Scientist: The target is a bacterial DM2 domain-containing protein: MAKSTNALQQPMNLSPELSAVTGKSTMTRAEVVSAMWDYIKKHDLQNPENKREIMSDGLLKPVFGKDKVTMFEMNKLISPHMTKA

The starting nanobody, numbered sequentially like the target, is: QLQLQESGPGLVKPSETLSLTCTVSGGSVNNAFYAWGWIRQPPGKGLEWIGIIFHKGFTTYEPSLENRVTISVDTSKNQFSLKLSSVTAADTAVYYCARTDLATEGEHRGQGTLVTVSS

Structure prediction before any mutation:
Amino acid sequence: MAKSTNALQQPMNLSPELSAVTGKSTMTRAEVVSAMWDYIKKHDLQNPENKREIMSDGLLKPVFGKDKVTMFEMNKLISPHMTKA
Amino acid sequence: QLQLQESGPGLVKPSETLSLTCTVSGGSVNNAFYAWGWIRQPPGKGLEWIGIIFHKGFTTYEPSLENRVTISVDTSKNQFSLKLSSVTAADTAVYYCARTDLATEGEHRGQGTLVTVSS
């Protein structure tokens, strides 16, 4: 389901695990997803042997719950770490 | 209302590079909840996935095409593009650009454009 403009701008409280990755405790959903991609890029976490995969480091593992995740499933795995502020 | 429109040459010579652009209206290519991709349908065959570009430029491609394919985004023009190098007659197809909703995996395709590879 597509999110409304108000829903995308809604501040979300982040779990401790997600906050450790993003560096903030409150962010919009759009900001969280963008920060996750920035983190993955900064730490070179795309799997060079299977470019559909992100490799979890020590900070991502508690967020994803897996050592490897696909780029398609990342946003679904982040969602439980956000609650309305 | 989201619209995706493919554009580019309809005829490409063998060994050259196929180049297509998708113009997006009614939405932004710079949106972390979507990914942008290309699909093709060769004459008389089913749909073949080519590749997809995620937010911040991460790409993944069909393995058999990976050495020949590049997908990129131009946020200033609200467009994304396909380059497929070293084409042969096997690359003749209707090419579609598409948006994938990363929450639902729902797909929105453009109308498609025929590219013929021929001398």

Colleague: All structures and binding changes here are predictions, not measurements.

Scientist: Does mutating the binder's glutamate 105 to glutamine weaken the interaction?

Colleague: No, the predicted interaction is essentially unaffected. This CDR3 residue trades a salt bridge with target Lys76 for a hydrogen bond to target Phe72's backbone, which may compensate. The starting design remains the reference, the best so far.

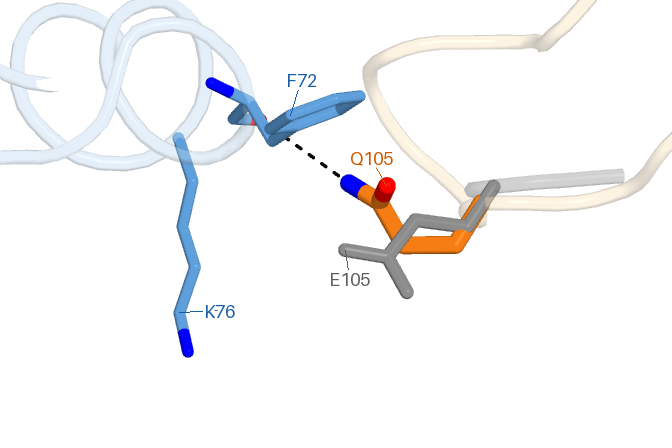
Glutamate 105 (old side chain, gray) to glutamine (new, orange), with target Phe72 and Lys76 (blue). In every panel, a dashed line is a polar contact in that particular model; the description keeps to bonds found in a majority of the models.

Scientist: How would threonine 60 to glutamate change the interaction?

Colleague: It likely wouldn't change predicted binding. This CDR2 position keeps touching target Arg52, adding a salt bridge there and contact with target Lys51. Shifts elsewhere may offset that, including binder Trp49 losing its hold on the same arginine.

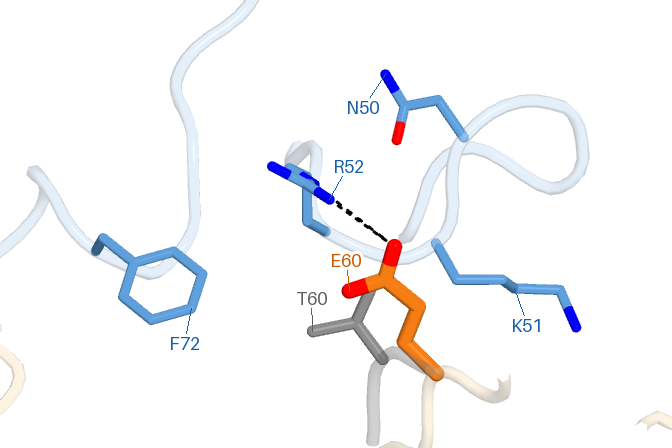
Threonine 60 to glutamate, with target Lys51, Arg52 and Phe72.

Scientist: What's glutamate 105 to aspartate likely to do to binding?

Colleague: Enhance it, by prediction, making this the reference. The shorter acid keeps the salt bridge to target Lys76 and perhaps allows a closer fit: binder Ala32 gains a backbone hydrogen bond with target Asn75, and binder Thr60 meets target Phe72.

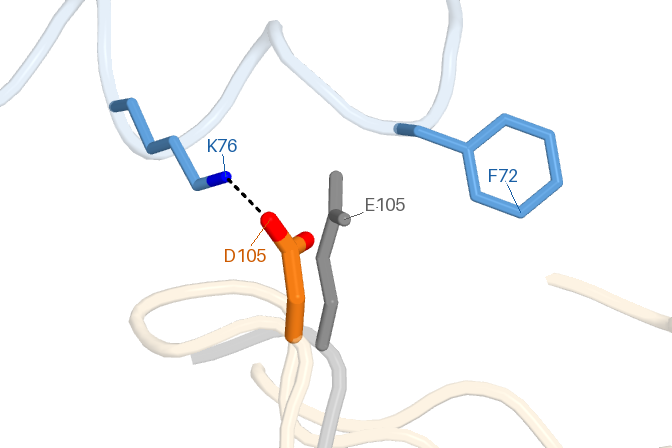
Glutamate 105 to aspartate, with target Phe72 and Lys76.

Scientist: Any binding penalty from alanine 32 to valine?

Colleague: None; it's a predicted bonus, and joins the reference. In CDR1, valine keeps alanine's contact with target Val33 and also reaches target Ala30. The extra nonpolar packing seems to outweigh losing the backbone bond with target Asn75.

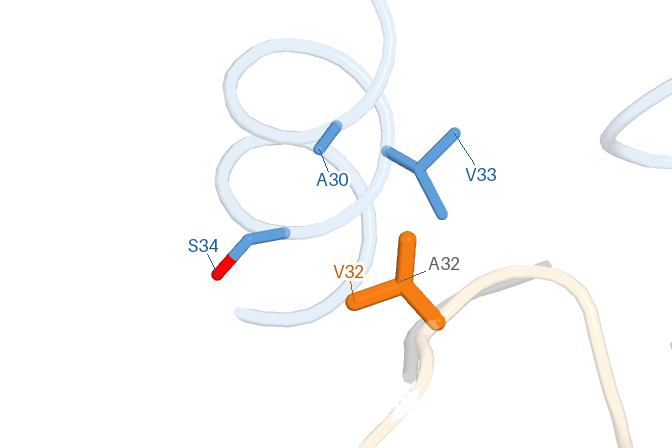
Alanine 32 to valine, with target Ala30, Val33 and Ser34.

Scientist: After isoleucine 52 to arginine, does the nanobody bind more or less avidly?

Colleague: Far less avidly, as modelled. Isoleucine in CDR2 rests against target Phe72, whereas arginine finds no lasting partner and the binder sits differently. A long, charged side chain probably suits that nonpolar spot poorly.

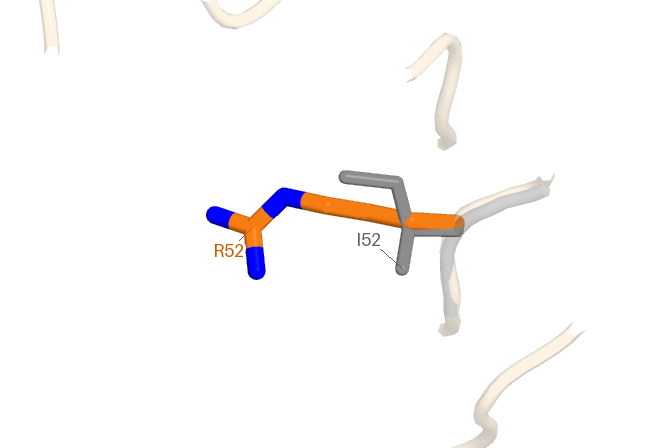
Isoleucine 52 to arginine, with the old binder laid onto the new pose.

Scientist: Does phenylalanine 33 to asparagine, with isoleucine 52 to histidine, cost us anything?

Colleague: No, the design gains predicted binding, and both mutations enter the reference. Asparagine in CDR1 largely gives up phenylalanine's packing against target Leu8, Arg29, Ala30 and Val33, while histidine stays against target Phe72. Binder Lys56, Thr60 and Leu102 gain contacts with target Ser34, Met71 and Asn75, respectively. Neither mutation can be credited alone.

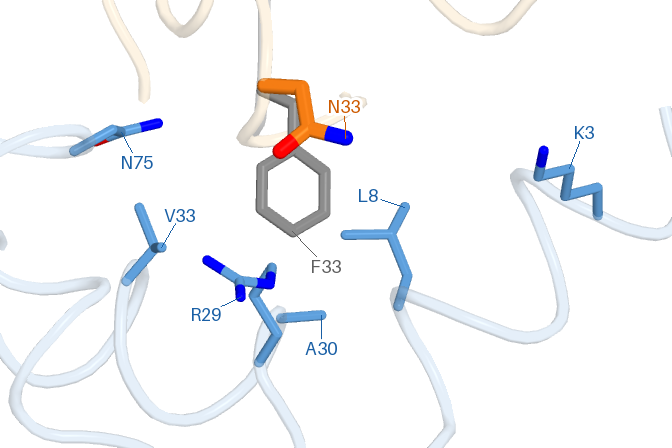
Phenylalanine 33 to asparagine, with target Leu8, Arg29, Ala30, Val33 and Asn75.

Scientist: Does phenylalanine 58 to methionine weaken the interaction?

Colleague: Yes, the computed interaction weakens greatly. This CDR2 ring nestles among target Trp37, Ile40, Lys41, Gln46 and Met71. With methionine, the binder can't be placed reliably, suggesting that a flexible nonpolar chain is no substitute for a broad, flat ring.

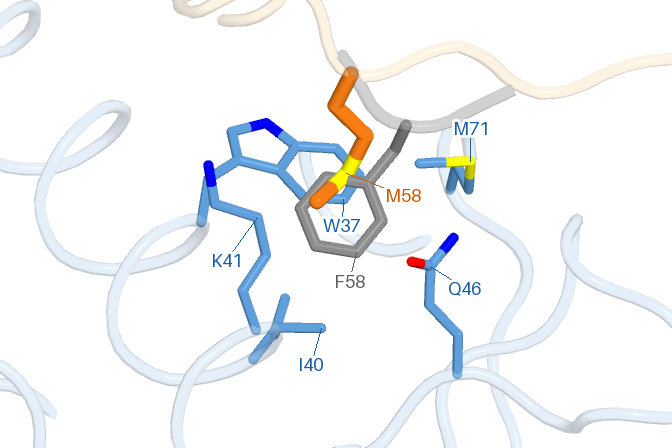
Phenylalanine 58 to methionine, with target Trp37, Ile40, Lys41, Gln46 and Met71.

Scientist: How would threonine 104 to serine change the interaction?

Colleague: No real change is expected. Threonine in CDR3 only grazes target Lys76 and serine makes no persistent contact, so the missing methyl probably matters little. The reference stands.

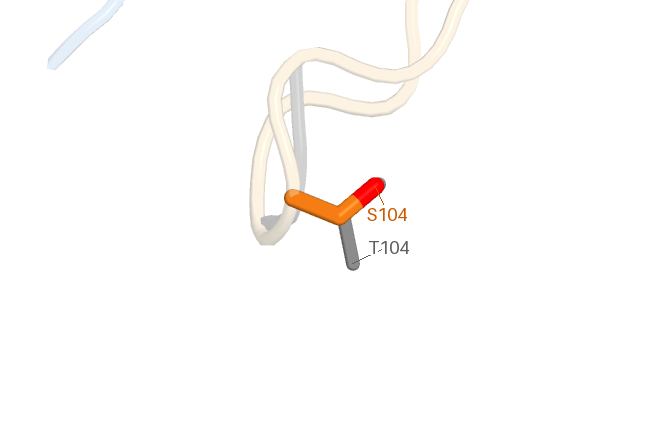
Threonine 104 to serine in the binder.

Scientist: What's histidine 52 to phenylalanine likely to do?

Colleague: Sharply diminish predicted binding. Histidine lies against target Phe72, and although another aromatic ring sounds compatible, no dependable complex emerges. Phenylalanine may be too bulky here.

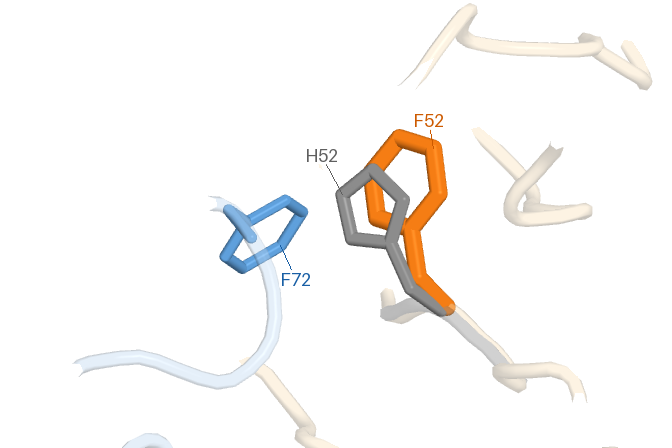
Histidine 52 to phenylalanine, overlaid on the earlier pose, with target Phe72.

Scientist: Any penalty from alanine 103 to valine?

Colleague: None predicted, and no bonus either. Both side chains merely brush target Lys76 from CDR3, presumably burying little surface. Binder Asn33 gains a hydrogen bond to target Asn75 without evident benefit, and alanine stays.

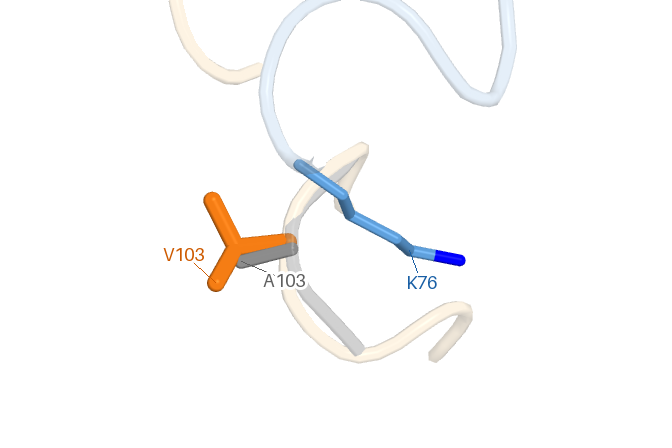
Alanine 103 to valine, with target Lys76.

Scientist: After histidine 55 to phenylalanine and phenylalanine 58 to asparagine, is binding more or less avid?

Colleague: Much less avid, the prediction suggests, with no trustworthy arrangement. Histidine in CDR2 ordinarily touches target Ser34 and Trp37, and the original phenylalanine meets that tryptophan too. Either replacement could be responsible.

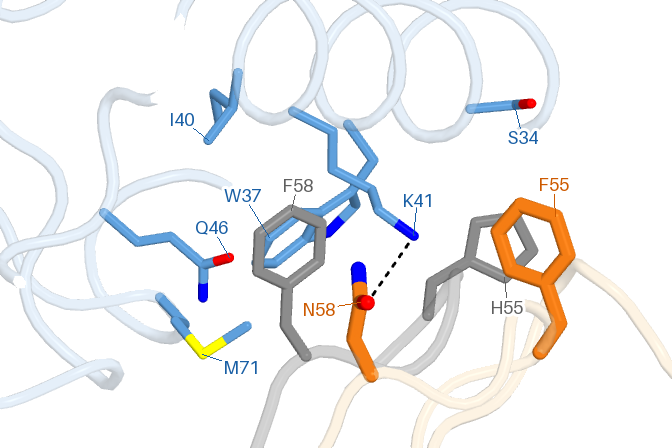
Histidine 55 to phenylalanine and phenylalanine 58 to asparagine, with target Ser34, Trp37 and Met71.

Scientist: Does histidine 52 to methionine cost us anything?

Colleague: Yes, much of the predicted binding is lost. The binder's placement becomes uncertain, so methionine's contacts can't be read. Alongside arginine and phenylalanine, this hints that the space beside target Phe72 prefers something compact.

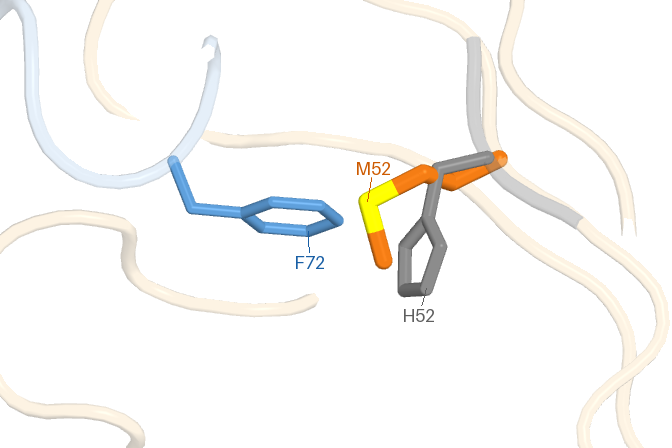
Histidine 52 to methionine, overlaid on the earlier pose, with target Phe72.

Scientist: Does histidine 55 to leucine weaken the interaction?

Colleague: Yes, severely in the prediction, leaving no convincing complex. Leucine has neither histidine's flat face nor its polar nitrogens, which may suit target Trp37 and Ser34, respectively.

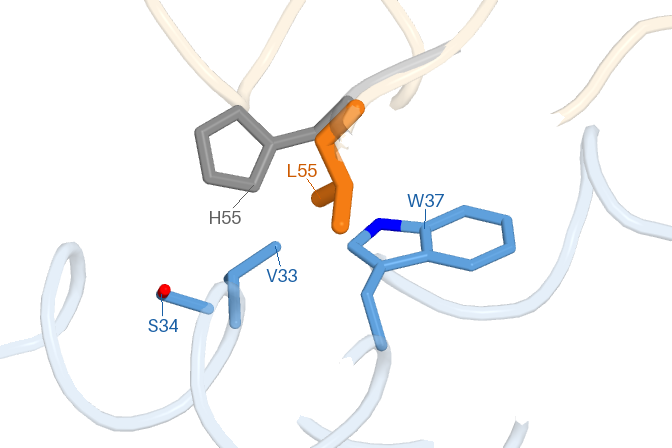
Histidine 55 to leucine, overlaid on the earlier pose, with target Val33, Ser34 and Trp37.

Scientist: How would histidine 55 to tryptophan change things?

Colleague: It would greatly weaken modelled binding. Tryptophan still touches target Ser34 and Trp37, even hydrogen-bonding to the serine. But binder Lys56 loses its own bond to that serine, and binder Thr60 leaves target Met71. The larger ring may displace its neighbours.

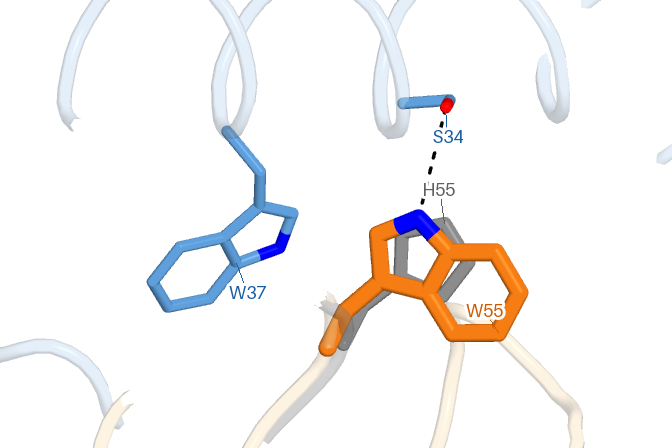
Histidine 55 to tryptophan, with target Ser34 and Trp37.

Scientist: What are phenylalanine 58 to serine and alanine 103 to glutamate likely to do together?

Colleague: Diminish predicted binding drastically, with no reliable placement. Small, polar serine probably can't fill the space between target Trp37 and Met71. Alanine only skims target Lys76, but glutamate's effect can't be separated out.

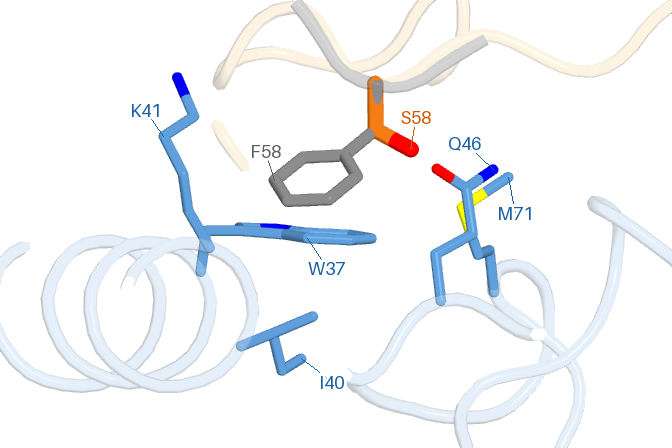
Phenylalanine 58 to serine, overlaid on the earlier pose, with target Trp37, Ile40 and Met71.

Scientist: Any penalty from phenylalanine 58 to histidine?

Colleague: Yes, a large predicted penalty, and the complex is uncertain. A ring alone apparently isn't enough: histidine is smaller and more polar, probably a poor match for target Trp37, Ile40 and Met71.

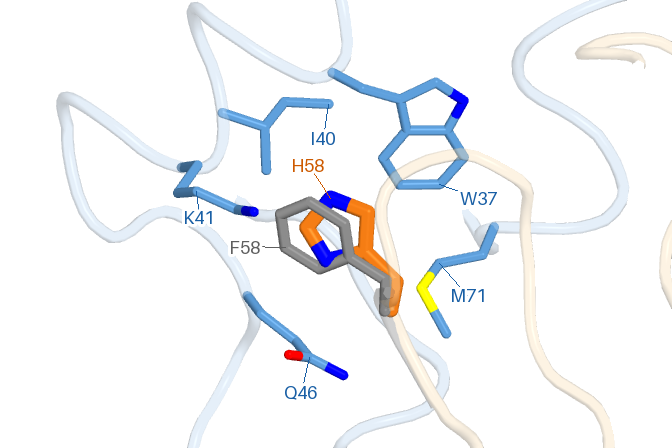
Phenylalanine 58 to histidine, overlaid on the earlier pose, with target Trp37, Ile40 and Met71.

Scientist: After phenylalanine 54 to arginine and threonine 59 to tyrosine, does it bind more or less avidly?

Colleague: Far less avidly, as computed, with no clear binding geometry. In CDR2, phenylalanine contacts target Trp37, Met71 and Phe72, while threonine makes a backbone hydrogen bond with target Gln46. Charge in that greasy patch is a plausible cause, though tyrosine's bulk could contribute.

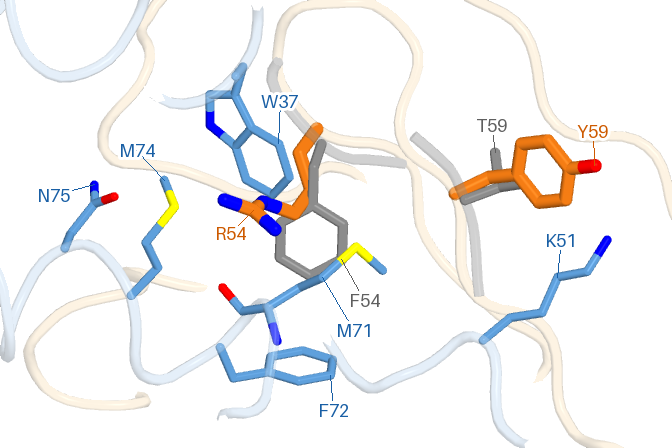
Phenylalanine 54 to arginine and threonine 59 to tyrosine, overlaid on the earlier pose, with target Trp37, Met71 and Phe72.

Scientist: Does asparagine 31 to phenylalanine, with valine 32 to glutamate, cost us anything?

Colleague: Yes, predicted binding falls steeply, and no credible complex remains. Asparagine in CDR1 scarcely reaches target Leu8, whereas valine sits against target Ala30 and Val33. An acid may be unwelcome on that nonpolar surface, but neither mutation is isolated.

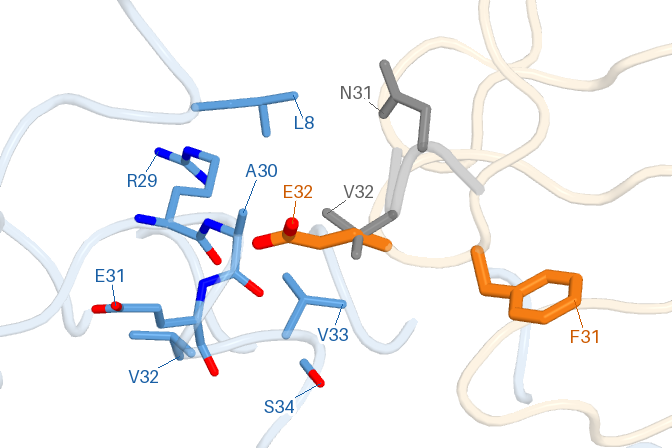
Asparagine 31 to phenylalanine and valine 32 to glutamate, overlaid on the earlier pose, with target Leu8, Ala30 and Val33.

Scientist: Does histidine 55 to tyrosine weaken the interaction?

Colleague: Yes, it's predicted to weaken it. Tyrosine preserves the contacts with target Ser34 and Trp37, but binder Lys56 loses its hydrogen bond to that serine. As with tryptophan, a bigger ring may disturb the local fit.

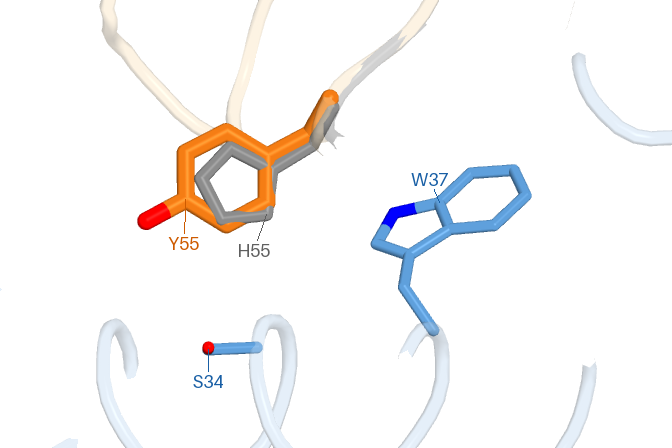
Histidine 55 to tyrosine, with target Ser34 and Trp37.

Scientist: Which design is best overall?

Colleague: The one combining alanine 32 to valine, phenylalanine 33 to asparagine, isoleucine 52 to histidine and glutamate 105 to aspartate. It has a confidently modelled interface and far better predicted binding than the start: QLQLQESGPGLVKPSETLSLTCTVSGGSVNNVNYAWGWIRQPPGKGLEWIGHIFHKGFTTYEPSLENRVTISVDTSKNQFSLKLSSVTAADTAVYYCARTDLATDGEHRGQGTLVTVSS

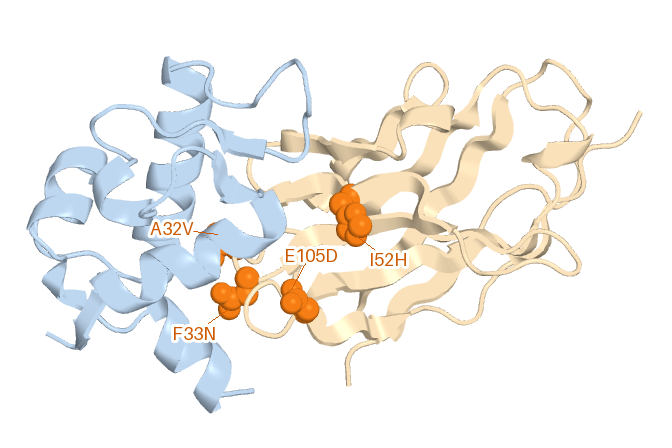
The final complex, with the target pale blue, the binder pale orange and side chains differing from the start as orange spheres.

Scientist: So what does this target want from a binder?

Colleague: The predictions favor an aromatic CDR2 core, with binder Phe54 and Phe58 against target Trp37 and Met71, and compact histidines at binder positions 52 and 55 beside target Phe72 and Trp37, respectively. Around it, binder Lys56 forms a salt bridge with target Asp38 and a hydrogen bond with target Ser34, and binder Thr59 makes a backbone bond with target Gln46.

At the edges, they favor a small branched hydrophobe, binder Val32, against target Ala30 and Val33, and a short acid, binder Asp105, facing target Lys76.

In the binder, they disfavor flexible or polar replacements for Phe58, long or bulky residues at 52, and leucine or larger rings at 55. Less certainly, they also argue against charge at 32 and 54.